Interviewer: What is the target?

Designer: An HxlR-type helix-turn-helix domain protein from Chloroflexota. The site is a largely hydrophobic surface of helices and loops.

Interviewer: The target sequence is: MLPKTPSIRCPLGVISVGGKIKLNIGWYLLNGPKRFGDLLRLMPETSRQMLTLQLRDLEQLGIIERKVFPQIPARVEYSLSEYGKGLEPMLRQMQQWEEEFPWILR

The starting minibinder, 63 residues long, is: QDDDDDDDDDGSDASRKYKAMRAASLAINQILQKIRESGEPPSEEEKEILKENIYTFAAALFQ

Where do the results come from?

Designer: Structures and binding effects alike are computed, not measured. Each step builds on the baseline, the best design so far.

Interviewer: First, S38K and I54F. The binder's Ser38 has no steady contact, while its Ile54 rests on the target's Val14, Ile15 and Ile104. Would this variant lose grip?

Designer: Yes, its predicted grip loosens sharply, and no reliable pose emerges. A ring may be too bulky at 54.

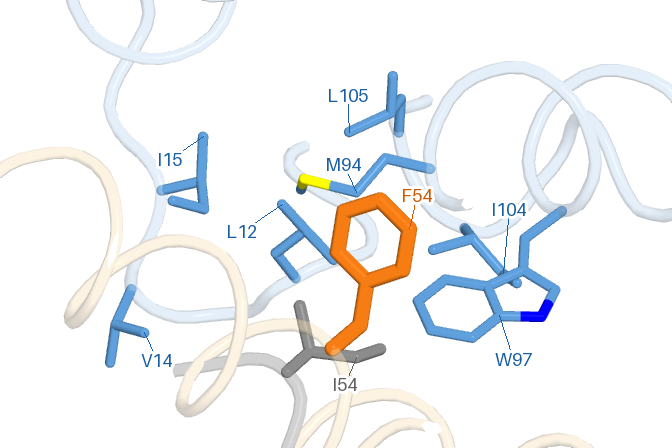
I54F near target Val14, Ile15 and Ile104, with old side chains gray, new ones orange and target residues blue. In every panel, a dashed line is a polar contact in that particular model; the text follows the consensus of the predictions, so the two can differ.

Interviewer: Y18V and I28S change binder residues touching target Met90 and Trp97, respectively. Gain, loss or neutral?

Designer: A large predicted loss, with no dependable pose. Both side chains shrink, perhaps removing too much hydrophobic cover.

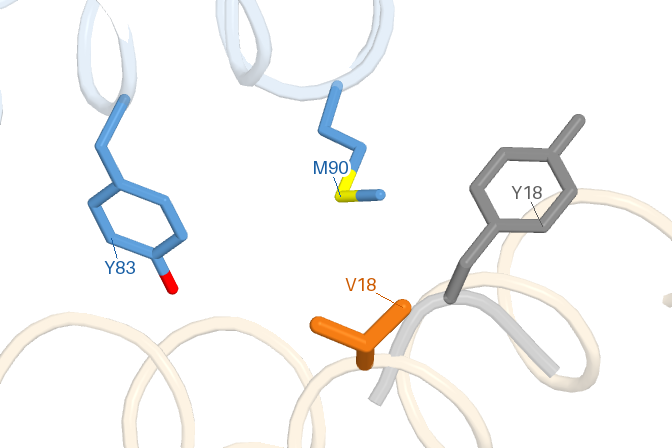
Y18V near target Tyr83 and Met90.

Interviewer: Now L32A, A58H and L61M. Leu32 contacts target Trp97, Phe101 and Ile104, Ala58 grazes Ile15 and Met94, and Leu61 meets Leu87 and Leu91. Do they compromise binding?

Designer: No, it's a predicted improvement, and all three enter the baseline. The pose shifts. His58 lies against target Ile15, Gly19 and Leu23, hydrogen bonding to Gly19's backbone. Met61 adds Met90, while Ala32 keeps only Phe101. Histidine plausibly fills unused space, though the credit is shared.

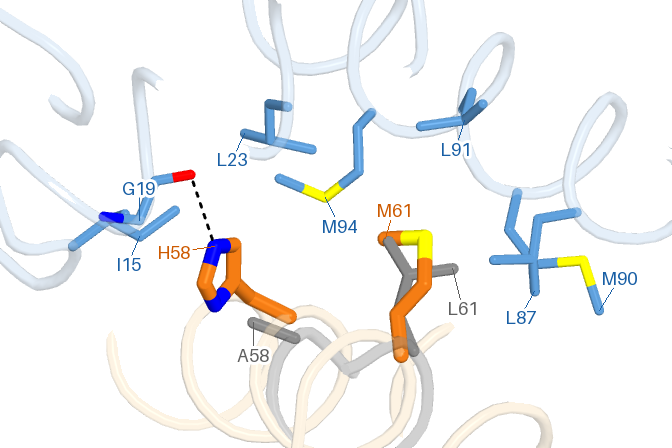
L61M and A58H near target Ile15, Gly19, Leu23, Leu87, Met90 and Leu91.

Interviewer: Take S25F and F62D. Ser25 touches target Trp97, and Phe62 sits among Lys22, Leu23, Leu58 and Ile63. Is binding diminished?

Designer: Yes, greatly in the prediction, which finds no convincing pose. Aspartate probably suits that greasy pocket poorly, and Phe25 may crowd Trp97.

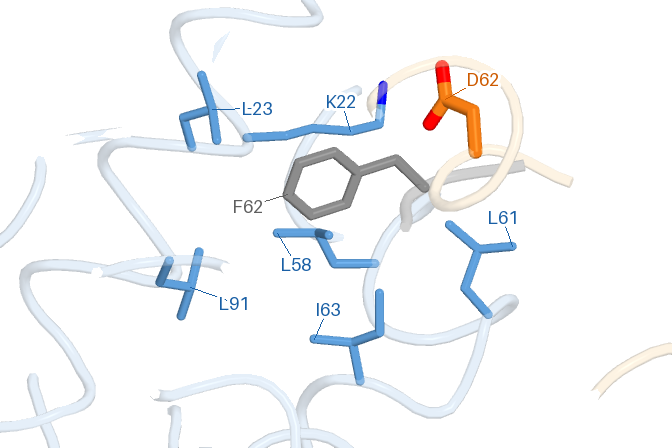
F62D, overlaid on the earlier pose, near target Lys22, Leu23, Leu58 and Ile63.

Interviewer: Next, Y18P, S25A and I28T. Tyr18 now has no steady partner, and the other two touch target Trp97. Would the grip loosen?

Designer: No, the predicted grip stays about the same, and the baseline stands. Pro18 makes no steady contact, while Ala25 and Thr28 still reach Trp97, suggesting small residues suffice there.

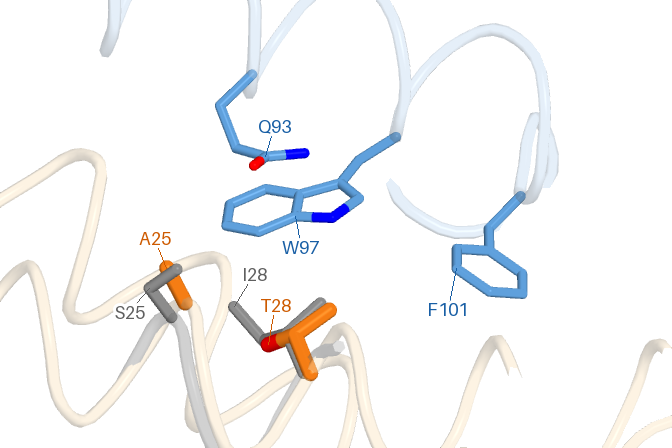
S25A and I28T near target Gln93, Trp97 and Phe101.

Interviewer: With K47A and L50S, both original residues touch target Trp103, and Leu50 also touches Phe101. How would you label it?

Designer: A predicted loss. Ala47 still meets Trp103, but Ser50 trades both rings for Ile104. Those aromatics probably need a larger nonpolar partner.

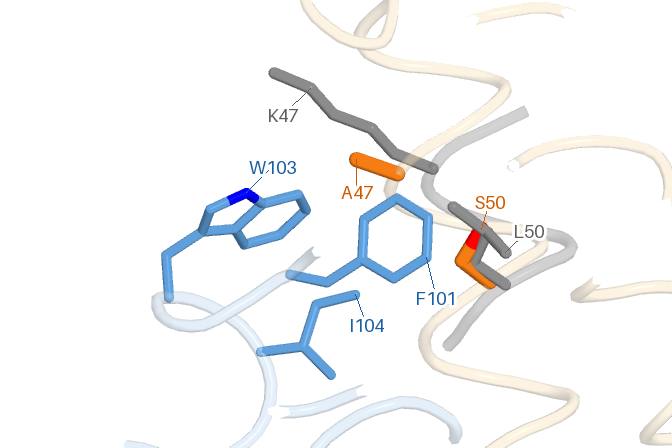
L50S and K47A near target Phe101, Trp103 and Ile104.

Interviewer: L50K changes that same leucine, alongside Y55L, where the tyrosine only brushes target Val14. Is binding compromised?

Designer: Yes, severely in the model, leaving no trustworthy pose. A charge between the target's aromatic rings is the likelier cause.

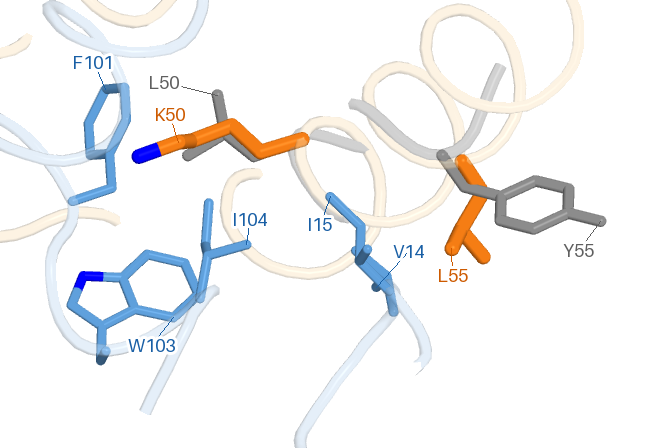
L50K and Y55L, overlaid on the earlier pose, near target Val14, Phe101 and Trp103.

Interviewer: Y55W comes with F57H, where Phe57 lies on target Met90, Met94 and Trp97. Is binding diminished?

Designer: Yes, predicted binding falls steeply. Trp55 settles on Val14 and His57 keeps the same partners, but the binder's His58 loses Leu23 and its hydrogen bond. Polar histidine may serve this hydrophobic patch poorly.

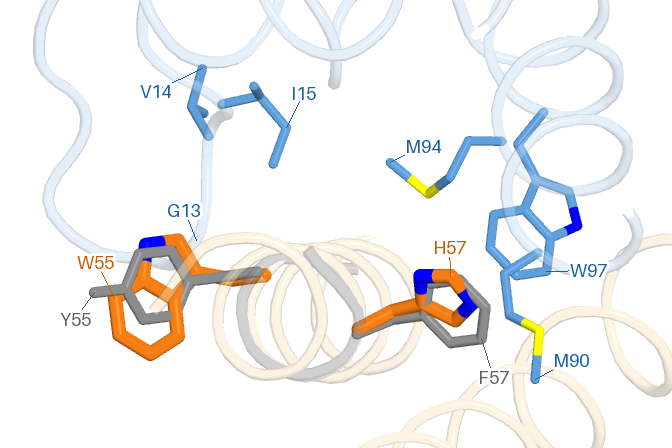
F57H and Y55W near target Val14, Met90, Met94 and Trp97.

Interviewer: Then S25M, P42A and Y55K. Ser25 contacts target Trp97, while Pro42 skims Trp103 and Tyr55 skims Val14. Would it lose grip?

Designer: Yes, the modelled grip loosens. Met25 adds Gln93, Lys55 rests on Val14, and Ala42 has no steady partner. The binder's Leu50 and Lys51 both leave Trp103, which may explain the drop.

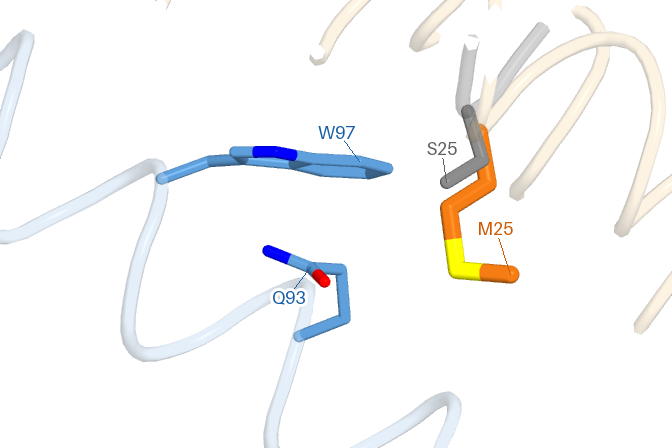
S25M near target Gln93 and Trp97.

Interviewer: F57H returns, with H58F and Q63A. His58 bonds to target Gly19, and Gln63 just grazes the target's Leu61. Gain, loss or neutral?

Designer: A predicted loss. His57 keeps its neighbours and Ala63 loses touch. Phe58 retains the packing but cannot form the hydrogen bond. Either ring swap could be responsible.

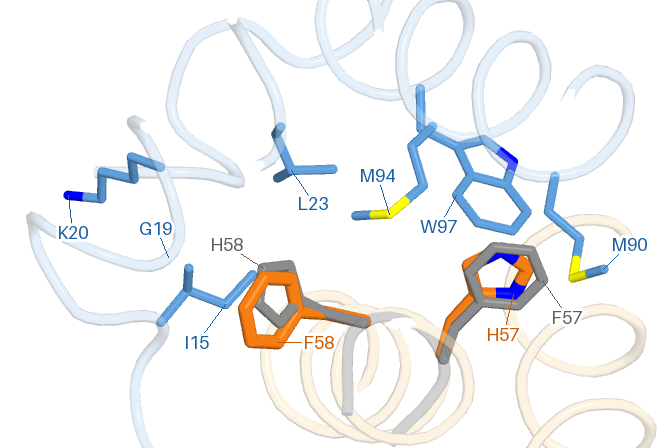
H58F and F57H near target Ile15, Gly19, Leu23, Met90, Met94 and Trp97.

Interviewer: Consider S25L, K51M and F62W. Ser25 touches target Trp97, Lys51 touches Trp103, and Phe62 occupies the pocket by Leu23. Do they compromise binding?

Designer: Yes, heavily, by prediction. Leu25 adds Met90, Met51 only brushes Leu12 and Ile104, and Trp62 keeps the pocket's contacts. The binder's His58 loses its hydrogen bond, so extra bulk may disturb the fit.

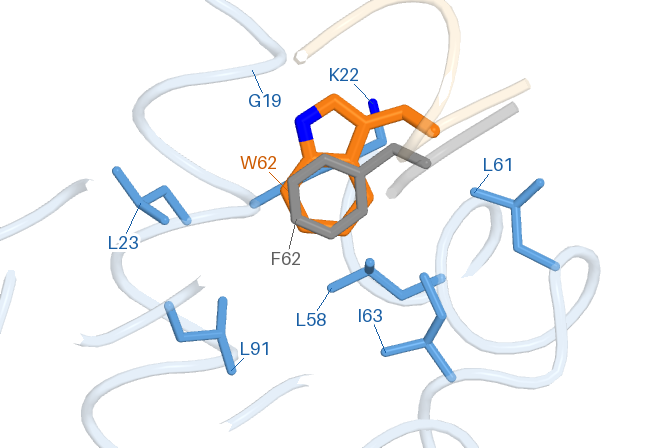
F62W near target Gly19, Lys22, Leu23, Leu58 and Ile63.

Interviewer: For R36V and F57T, Arg36 forms a salt bridge with target Glu100, and Phe57 covers Met90, Met94 and Trp97. Is binding diminished?

Designer: Yes, drastically in the prediction, with no credible pose. Valine cannot pair with a charge, and threonine presumably covers too little.

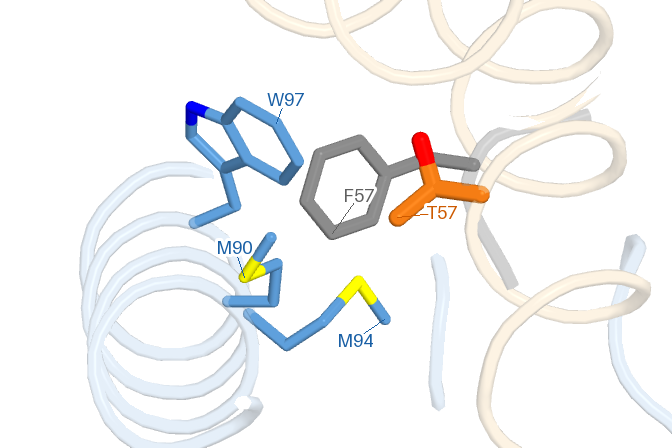
F57T, overlaid on the earlier pose, near target Met90, Met94 and Trp97.

Interviewer: Y55L now comes with M61L. Tyr55 grazes target Val14, and Met61 contacts Leu87, Met90 and Leu91. Would the grip loosen?

Designer: No, the predicted grip is about the same, so the baseline stays. Leu55 rests on Val14, and the binder's Leu61 keeps only Leu87. This tolerance points to Lys50 as the trouble in the earlier pairing.

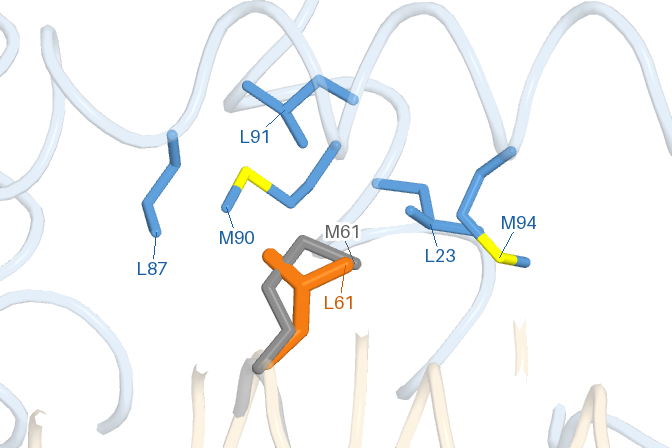
M61L near target Leu87, Met90 and Leu91.

Interviewer: What about A32W, L50E and Y55F? Ala32 touches target Phe101, Leu50 touches Phe101 and Trp103, and Tyr55 brushes Val14. Which label?

Designer: A large predicted loss. Trp32 reaches Trp97, Glu100, Phe101 and Ile104, and Phe55 changes little, but Glu50 leaves both rings. The added contacts apparently cannot offset a charge at 50, and may themselves mean crowding.

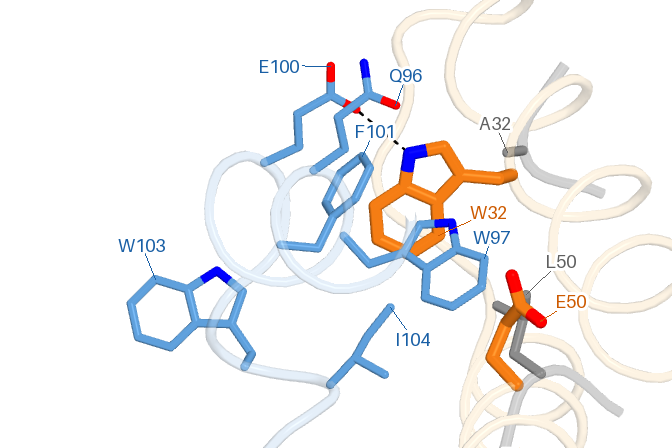
A32W and L50E near target Trp97, Glu100, Phe101, Trp103 and Ile104.

Interviewer: Next, D13S and I54V. Asp13 has no steady partner, and Ile54 now contacts target Trp97 and Ile104. Is binding compromised?

Designer: No, it's a predicted improvement, and both join the baseline. Ser13 stays clear, while Val54 meets Met94 and Ile104. The binder's Tyr55 gains Ile15, and its His58 gains Met94. Trimming 54 may let the helix sit closer, though removing the aspartate's charge could contribute.

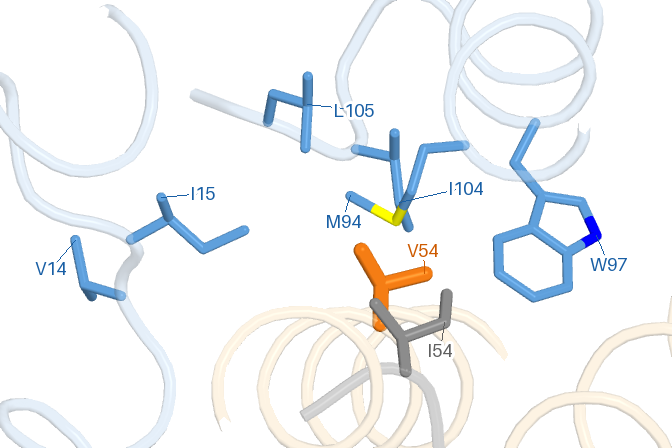
I54V near target Ile15, Met94, Trp97 and Ile104.

Interviewer: And A20I with I28T? Ala20 has no steady contact, and Ile28 touches target Trp97. Is binding diminished?

Designer: No, predicted binding is enhanced, and both are kept. Ile20 stays clear and Thr28 keeps Trp97. The binder's Ser25 and Asn29 gain hydrogen bonds to Gln93, and Val54 reaches Trp97, though His58 loses Met94. A subtle repositioning may help, but I28T also appeared in a neutral step, so the cause is uncertain.

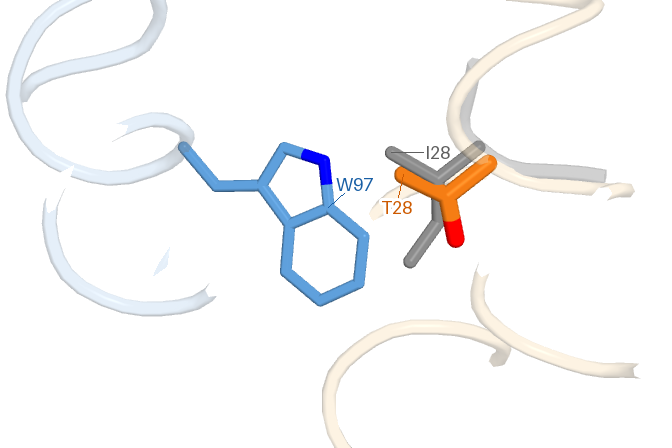
I28T beside target Trp97.

Interviewer: Which design is best overall?

Designer: That one, carrying D13S, A20I, I28T, L32A, I54V, A58H and L61M. Its modelled interface is confident, and its predicted binding far exceeds the starting design's.

Its sequence is: QDDDDDDDDDGSSASRKYKIMRAASLATNQIAQKIRESGEPPSEEEKEILKENVYTFHAAMFQ

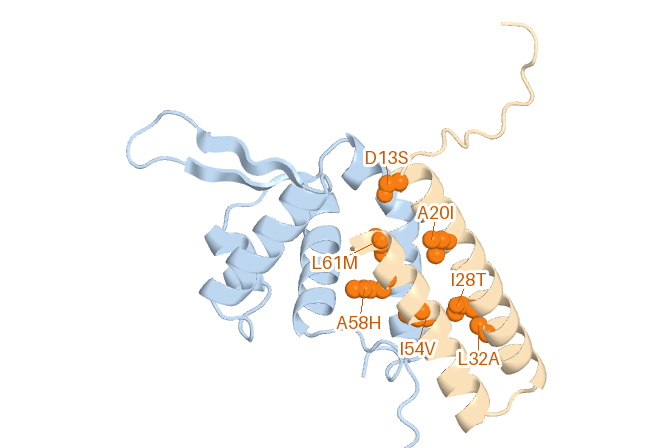
The final complex, with the target pale blue, the binder pale orange and changed side chains as orange spheres.

Interviewer: What does this target want from a binder?

Designer: The predictions favor a hydrophobic second helix: Leu50 on target Phe101 and Trp103, compact Val54 by Ile104, Phe57 across Met90, Met94 and Trp97, methionine or leucine at 61, and Phe62 in the Leu23 pocket. His58 adds packing and a bond to the target's Gly19 backbone.

On the first helix, they favor small residues at 25, 28 and 32, hydrogen bonds to target Gln93 and Trp97, and Arg36 opposite Glu100. They disfavor polar or charged replacements at 50, 57 and 62, and extra bulk at 25, 32, 54 and 62. Mutations always came in groups, so each preference is an inference.